Q: What is the starting design, and how does it sit on its target?

A: It is a nanobody against the BRCT domain of DNA ligase from Chlorobium chlorochromatii. All structures and binding effects here are computed estimates, and none has been checked by experiment.

Target: QVNRNFEGMSLLFTGTLERYTRQQAAELVVERGGRVVESISKKTSLLVAGRDGGSKLDKAHKLGVRVISEDEFMGMM

Starting nanobody: DVQLVESGGGLVHPGGSLRLSCAASGRTDSIFASGWFRQAPGKDREFVAAITWALGRTYYADSVQGRFTISRDNDKNSVYLQMNSLKPEDTAVYYCAAIVEALISRSEEDYDYWGRGTQVTVSS

Folding the sequences together gives this model.
């Protein structure tokens, strides 16, 4: 009975996550109705930034993409 | 590309068991989920079971729930289907398939790579 908290959303993961591998995190998103994207765009809903993921933060800011931490991602699940 | 090779099919009496194997080769690091489909003579190909590669989440068609078990061995790039309590209506060609996009699906059109199939016959 997995919720649909990411329904209609696209998420991008960057850097190294502490709790999940990128592949595990992708499965968690898909289970909850979301999509995982490999490139940031203005249509990206959330950038989930792990350790050393800062290279995409400037682009997220320029495109108006909300940046969240792994802890915030876990709270939204 | 990904190549899939099934094995383990054969002839078995009703109530018997078979274990199918699906060995993946090529760009196996791209596999998100693997599944089994089957096609009986004169019928459309139908979903049997699927497993996600990273978390190992499993999904089953209602007709096989409780009798079939899908599993995977990531070190061997292989997926298995343990089929117990086999019935004549399980007779079909069984196909292994894989999805390389972040997607979980019971629909054959979403699967990117397919094996050649292995025949399972359940008969007196």
């Amino acid at each position: 009975q997995v919720n649909r908290n990411f329904e209609g959303m696209s998420l991008l993961f960057t850097g190294t996550l502490e709790r999940y591998t990128r592949q595990q995190a992708a499965e968690l998103v898909v289970e909850r109705g979301g999509r995982v994207v490999e490139s940031i765009s203005k249509k990206t809903s959330l950038l989930v930034a792990g350790r050393d993921g800062g290279s995409k933060l400037d682009k997220a800011h320029k495109l108006g993409v909300r940046v969240i931490s792994e802890d915030e991602f876990m709270g939204m699940m | 590309d990904v190549q899939l090779v099934e094995s383990g099919g054969g002839l078995v009496h009703p109530g018997g068991s078979l274990r199918l194997s699906c060995a993946a080769s090529g760009r196996t690091d791209s596999i998100f989920a693997s599944g089994w489909f089957r096609q009986a003579p004169g019928k459309d190909r139908e979903f049997v079971a699927a497993i996600t590669w990273a978390l190992g989440r499993t999904y089953y068609a209602d007709s096989v729930q409780g009798r079939f078990t899908i599993s995977r061995d990531n070190d061997k790039n292989s997926v298995y289907l343990q089929m117990n309590s086999l019935k004549p209506e399980d007779t079909a060609v069984y196909y292994c398939a894989a999805i390389v996009e972040a997607l979980i699906s019971r629909s054959e059109e979403d699967y990117d790579y397919w094996g050649r199939g292995t025949q399972v016959t359940v008969s007196s």

Numbering runs sequentially along each chain, without an antibody scheme. The nanobody sits on a target helix, from Gln23 to Glu31. Its CDR1 lays Phe32 across target Ala26, Glu27 and Val30, and its CDR3 sets Ile104 against Val30. In CDR2, Thr52 and the backbones of Ala54 and Leu55 hydrogen-bond to target Glu27, while Arg57 forms a salt bridge with target Glu31.

Q: What does W53R do in CDR2?

A: It ranks better and becomes the baseline, the design each new candidate is built on and compared with. Binder Trp53 only grazes target Glu27, whereas Arg53 hydrogen-bonds to it through the backbone. Binder Ile104 also gains contact with target Glu31. A positive side chain plausibly suits this acidic stretch, although no new salt bridge appears.

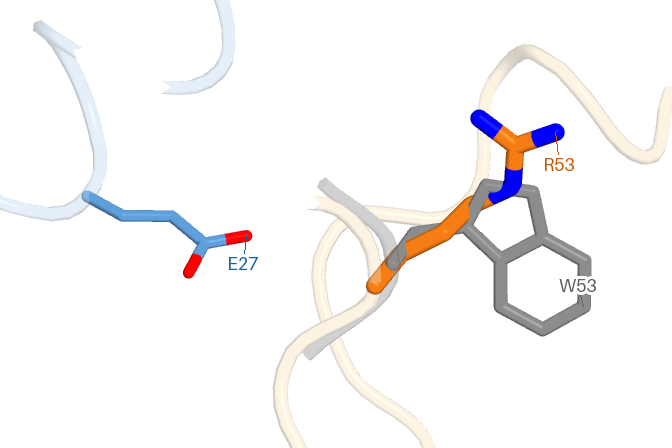
W53R beside target Glu27, with the old side chain gray, the new one orange and target residues blue. Only one of the repeated predictions is pictured each time, with dashes for its possible hydrogen bonds; some don't hold up in repeat predictions, and the text doesn't count them.

Q: How does F32L fare in CDR1?

A: It comes out far behind in the prediction. Binder Phe32 covers target Ala26, Glu27 and Val30, but with leucine the model cannot place the nanobody reliably. Both residues are hydrophobic, so the broad, flat shape of the ring probably matters.

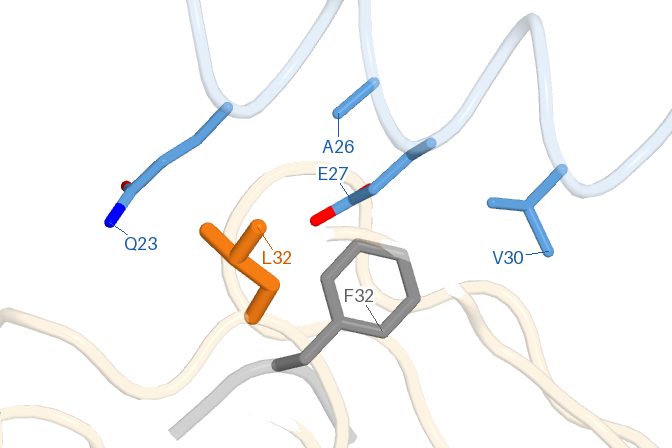
F32L with target Gln23, Ala26, Glu27 and Val30.

Q: And I104A, in CDR3?

A: That ranks far worse. Binder Ile104 rests against target Val30 and Glu31, while alanine only brushes Val30. Binder Ala102 picks up a contact with target Val36, apparently too little to replace the lost nonpolar surface.

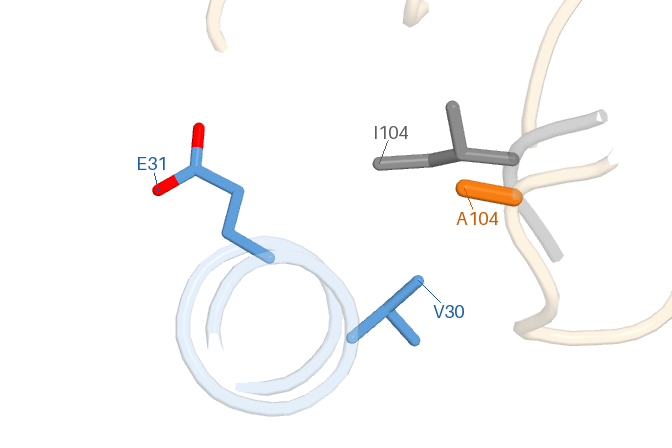
I104A with target Val30 and Glu31.

Q: What about a larger residue there, I104F?

A: It ranks worse, though by less than alanine. Despite its size, the ring makes only faint contact with target Val30 and loses Glu31. This suggests that the position rewards the branched shape of isoleucine more than bulk.

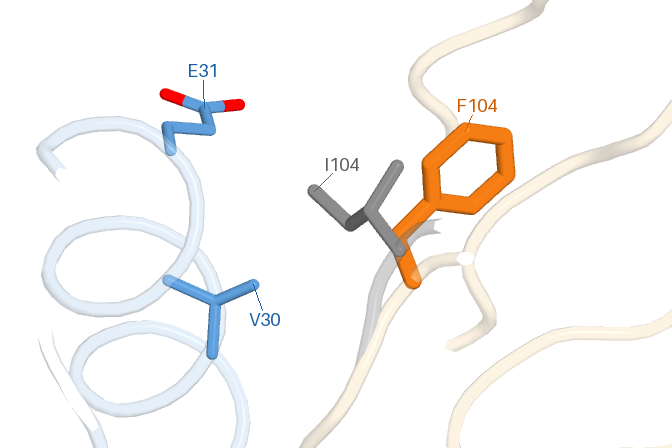
I104F with target Val30 and Glu31.

Q: What happens with F32L+L55A+Y59W?

A: The candidate falls far behind, with no dependable docking. Besides losing the Phe32 ring, it shortens binder Leu55, which lies against target Gln24, Glu27 and Leu28, and enlarges binder Tyr59, which skims Glu31. F32L is already very costly alone, so little can be learned about the other two.

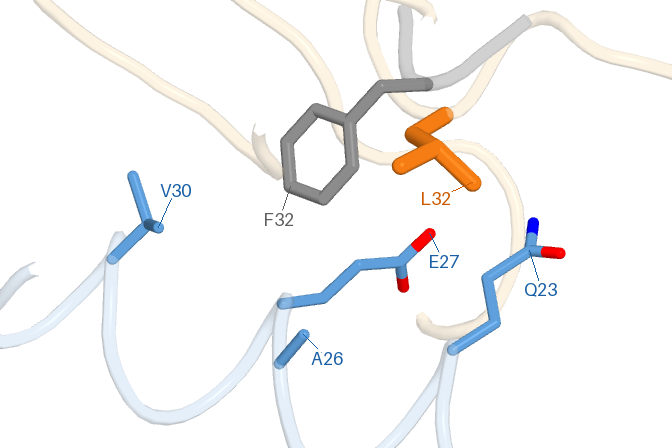
F32L, from the combined candidate, with target Gln23, Ala26, Glu27 and Val30.

Q: How does A33M in CDR1 compare?

A: It comes out ahead and joins W53R in the baseline. Neither alanine nor methionine at binder position 33 keeps a lasting contact with the target, so the contacts do not explain the gain. The longer side chain might support the loops from within the nanobody, but that is conjecture.

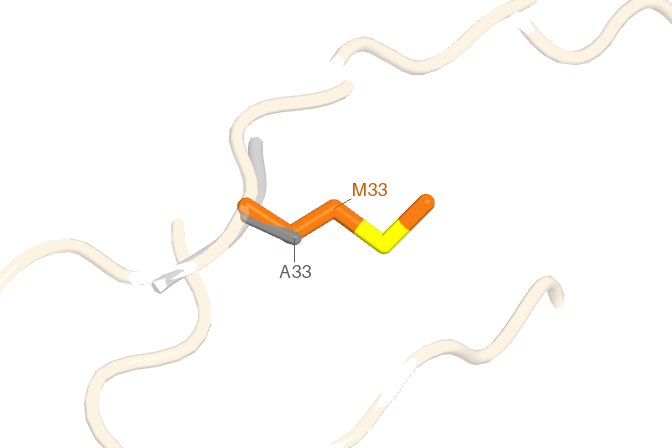
A33M, with no target residue near enough to be drawn.

Q: Where does T52Q+L55E+I104V land?

A: It ranks far worse, and its placement on the target is uncertain. In the baseline, binder Thr52 hydrogen-bonds to target Glu27, Leu55 reaches Leu28, and Ile104 meets Val30 and Glu31. A longer polar residue, an added acid and a shorter hydrophobic residue could each disturb those contacts, and this candidate cannot separate them.

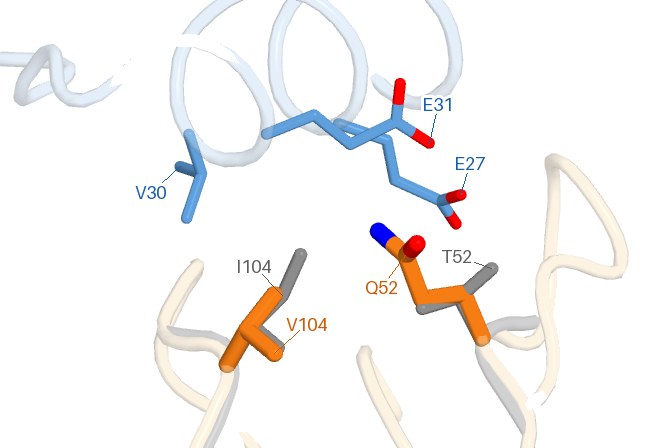
I104V and T52Q overlaid on the earlier pose, with target Glu27, Val30 and Glu31.

Q: What is the effect of Y59H in CDR2?

A: It ranks about the same, and the baseline keeps tyrosine. Binder Tyr59 has only a glancing contact with target Glu31, and histidine has none that persists. That contact seems to contribute little.

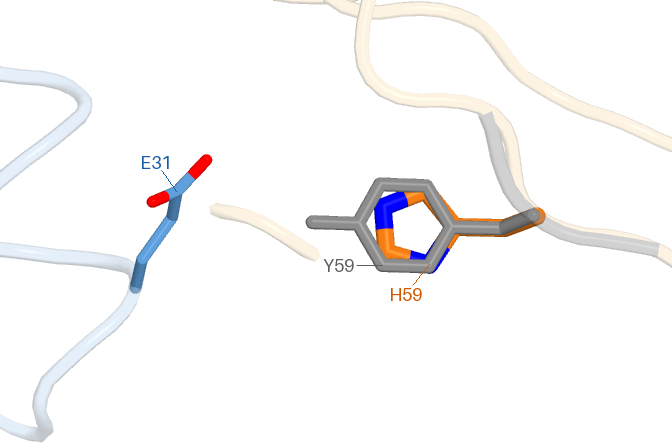
Y59H with target Glu31.

Q: And F32L+T52N+L55R?

A: The prediction puts it far behind and finds no trustworthy binding position. The substitutions replace the binder's ring over target Val30, its threonine bonded to Glu27 and its leucine beside Leu28. Arginine might seem a good match for an acidic helix, but with F32L present its own effect cannot be read.

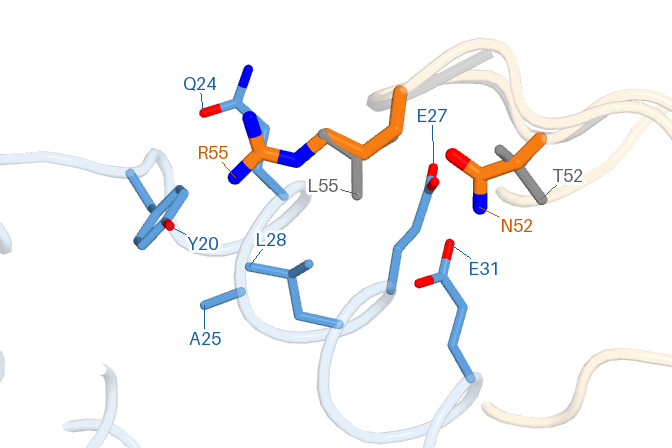
L55R and T52N overlaid on the earlier pose, with target Tyr20, Gln24, Ala25, Glu27, Leu28 and Glu31.

Q: What does F32H+R57K+I104K do?

A: It ranks worse, and the nanobody shifts on the target. Binder His32 leaves the patch that phenylalanine covers and hydrogen-bonds to target Gln23. Lys104 gives up target Val30 and Glu31 for contact with Glu38 and a backbone-to-backbone hydrogen bond with Val36, a residue in a strand. Lys57 keeps the salt bridge to Glu31.

Elsewhere, binder Leu103 now meets target Ala26 and Glu27, and binder Tyr59 settles against Glu31, while binder Ala54 loses its close fit against Glu27. The new contacts apparently do not make up for the original hydrophobic ones.

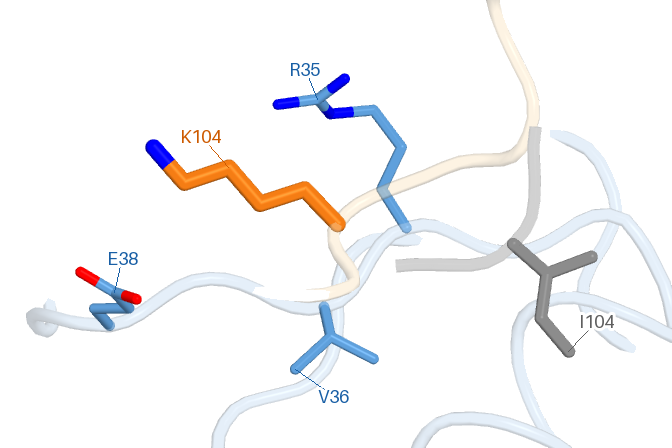
I104K with target Arg35, Val36 and Glu38, the old binder overlaid on the new pose.

Q: How does A102G in CDR3 turn out?

A: It comes out behind. Binder Ala102 lightly touches target Val30 and Val36, and glycine keeps only the faint Val30 contact. The methyl group may fill a small gap, or glycine may leave the loop too flexible.

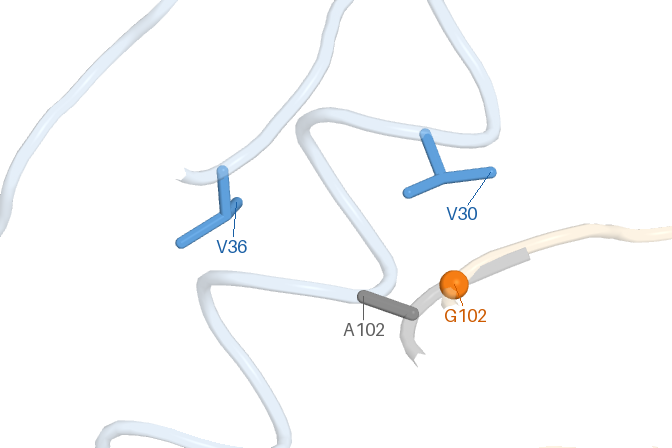
A102G with target Val30 and Val36.

Q: What about T52L+E101K+S107V?

A: This candidate ranks better, and all three substitutions enter the baseline. Binder Leu52 gives up threonine's hydrogen bond to target Glu27 but lies against both Glu27 and Glu31, whose side chains have nonpolar stems. Binder positions 101 and 107, in CDR3, make no sustained target contact before or after.

Broader contact at 52 could help, as could turning a negative charge positive at 101 when the site is acidic. No candidate separates the three, so the credit belongs to the set.

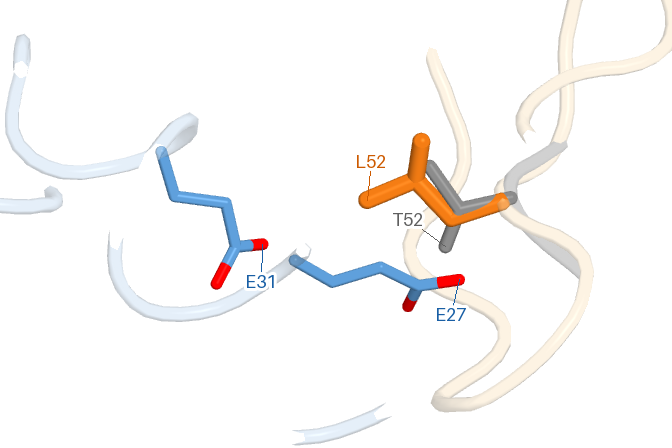
T52L with target Glu27 and Glu31.

Q: What does R57K do on its own?

A: It comes out roughly level, so arginine stays. In this baseline, binder Arg57 touches target Val2 and Glu31 and forms a salt bridge with the latter. Lysine keeps contact with Glu31 but loses both Val2 and the bridge. That particular bridge therefore seems dispensable, at least while the position remains positive.

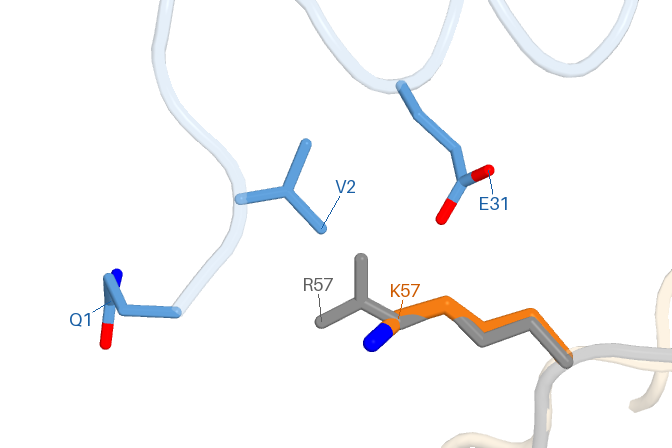
R57K with target Gln1, Val2 and Glu31.

Q: And reversing a charge with R53E?

A: It ranks worse. The backbone hydrogen bond from binder position 53 to target Glu27 survives, but binder Ala54 no longer fits snugly against Glu27, and binder Ile31 gains a backbone hydrogen bond to target Gln23. Repulsion between the new glutamate and the acidic helix is a likely cause, consistent with arginine improving on tryptophan here.

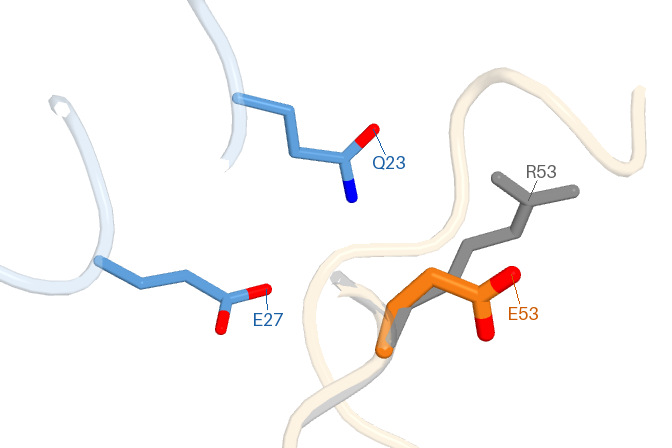
R53E with target Gln23 and Glu27.

Q: How does L55E fare alone?

A: It drops far behind, and the model no longer settles on a docking. Binder Leu55 nestles against target Gln24, Glu27 and Leu28, with its backbone bonded to Glu27. Glutamate would put a negative charge beside both a hydrophobic leucine and another acid, probably a poor match on each count. This substitution could by itself account for the earlier T52Q+L55E+I104V result.

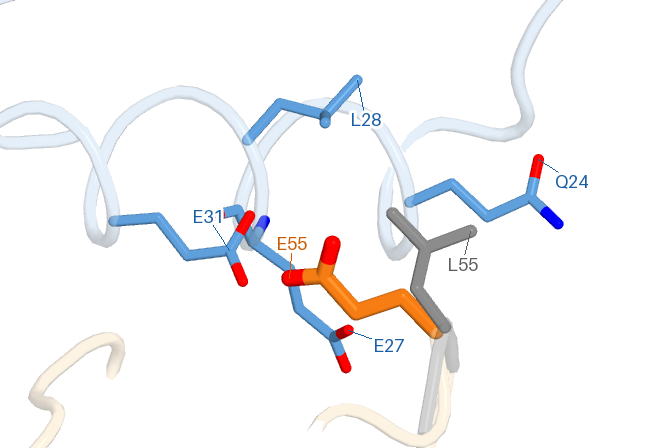
L55E overlaid on the earlier pose, with target Gln24, Glu27, Leu28 and Glu31.

Q: What happens with L55F+Y59G+L103F?

A: It ranks worse. Binder Phe55 keeps leucine's contacts, including the backbone hydrogen bond, and adds target Tyr20. Gly59 loses the light touch on target Glu31, Phe103 grazes Val30 just as leucine does, and binder Ala102 closes up against target Val36. These contacts offer no clear reason for the decline, and it cannot be assigned to any one substitution.

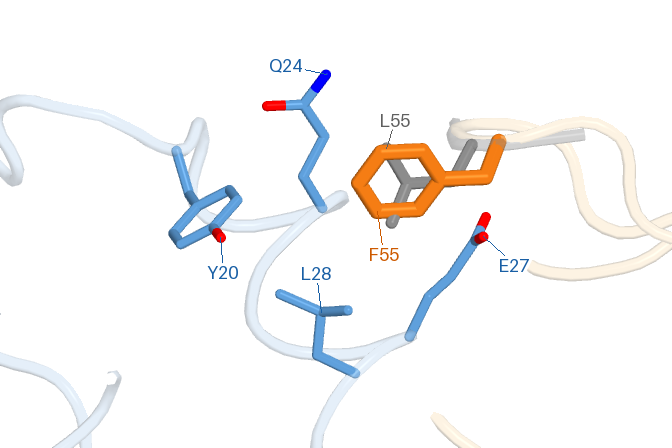
L55F with target Tyr20, Gln24, Glu27 and Leu28.

Q: What is the outcome for A54R in CDR2?

A: It comes out far behind. Binder Arg54 touches the same target residues as alanine, Gln23, Gln24 and Glu27, and keeps the backbone hydrogen bond to Glu27, so the contacts leave the loss unexplained. A long side chain may be hard to accommodate so close to the helix. Evidently a positive charge does not help at every position near this acidic site.

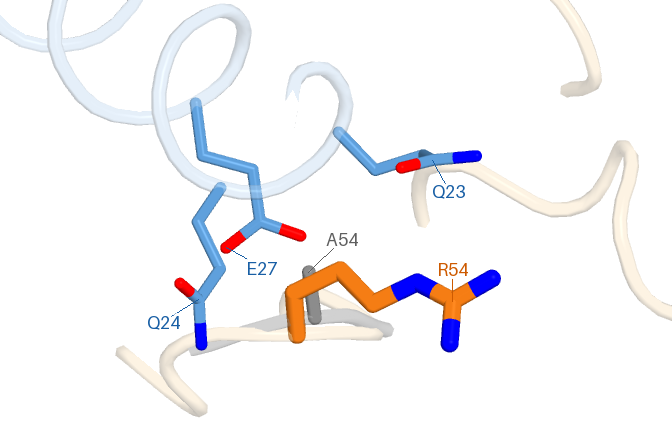
A54R with target Gln23, Gln24 and Glu27.

Q: And R53Y+L55Y+R57H?

A: That ranks far worse, with no reliable arrangement of the complex. The binder loses the arginines beside target Glu27 and Glu31, and a larger, more polar ring replaces its leucine beside Leu28. Lost positive charge and crowding are both plausible, but their shares are unknown.

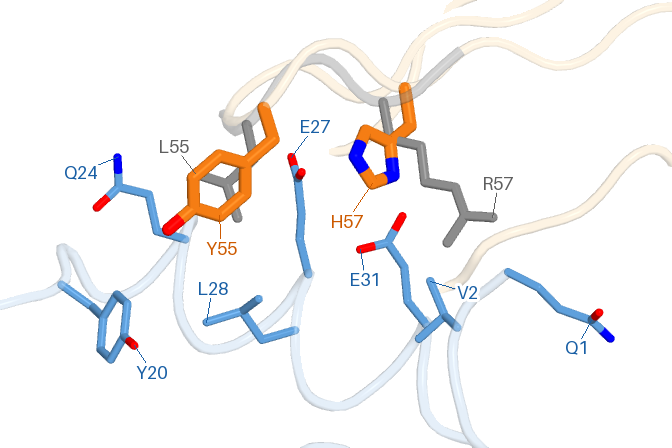
L55Y and R57H with target Gln1, Val2, Tyr20, Gln24, Glu27, Leu28 and Glu31.

Q: How does F32S+R53S+R57D compare?

A: The prediction places it far behind and leaves its docking unresolved. Serine at binder position 32 has little surface to offer target Ala26 and Val30, Ser53 removes a positive charge near Glu27, and Asp57 puts an acid where arginine pairs with Glu31. Any or all of these could contribute.

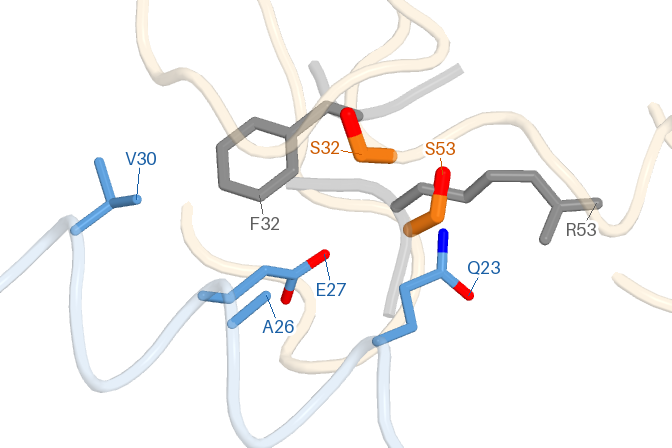
F32S and R53S with target Gln23, Ala26, Glu27 and Val30.

Q: Which design is best overall?

A: The one carrying A33M+T52L+W53R+E101K+S107V. It ranks far better than the starting nanobody, and its interface is predicted with confidence.

Final nanobody: DVQLVESGGGLVHPGGSLRLSCAASGRTDSIFMSGWFRQAPGKDREFVAAILRALGRTYYADSVQGRFTISRDNDKNSVYLQMNSLKPEDTAVYYCAAIVKALISRVEEDYDYWGRGTQVTVSS

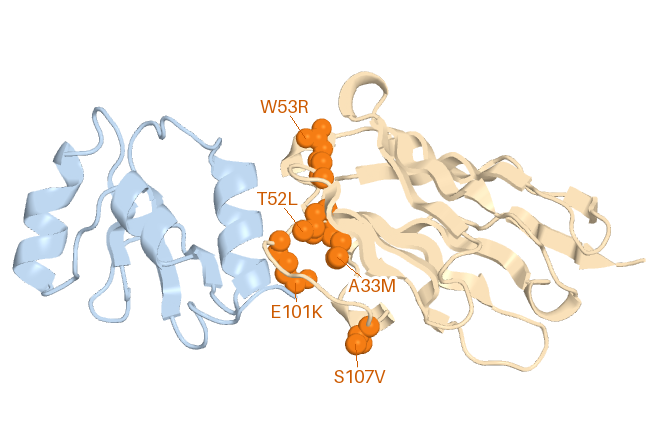
The whole final complex, with the target pale blue, the binder pale orange and the side chains that differ from the start shown as orange spheres.

Q: What does this target want from a binder?

A: The predictions favor a close hydrophobic fit along the helix, with backbone hydrogen bonds from binder positions 53 to 55 converging on target Glu27. They favor phenylalanine at binder position 32 over target Ala26, Glu27 and Val30, isoleucine at 104 against Val30 and Glu31, leucine at 55 beside Leu28, and a small alanine at 54.

Around that core, they prefer arginine at binder position 53 and accept arginine or lysine at 57, facing target Glu31. Leu52 is favored in company with Lys101 and Val107, and Met33 helps without a direct contact.

They argue against acids at binder positions 53 and 55, arginine at 54, glycine at 102, trading the ring at 32 for leucine, and either shrinking 104 to alanine or enlarging it to phenylalanine. Positive charge appears useful near this helix only where the side chain also fits.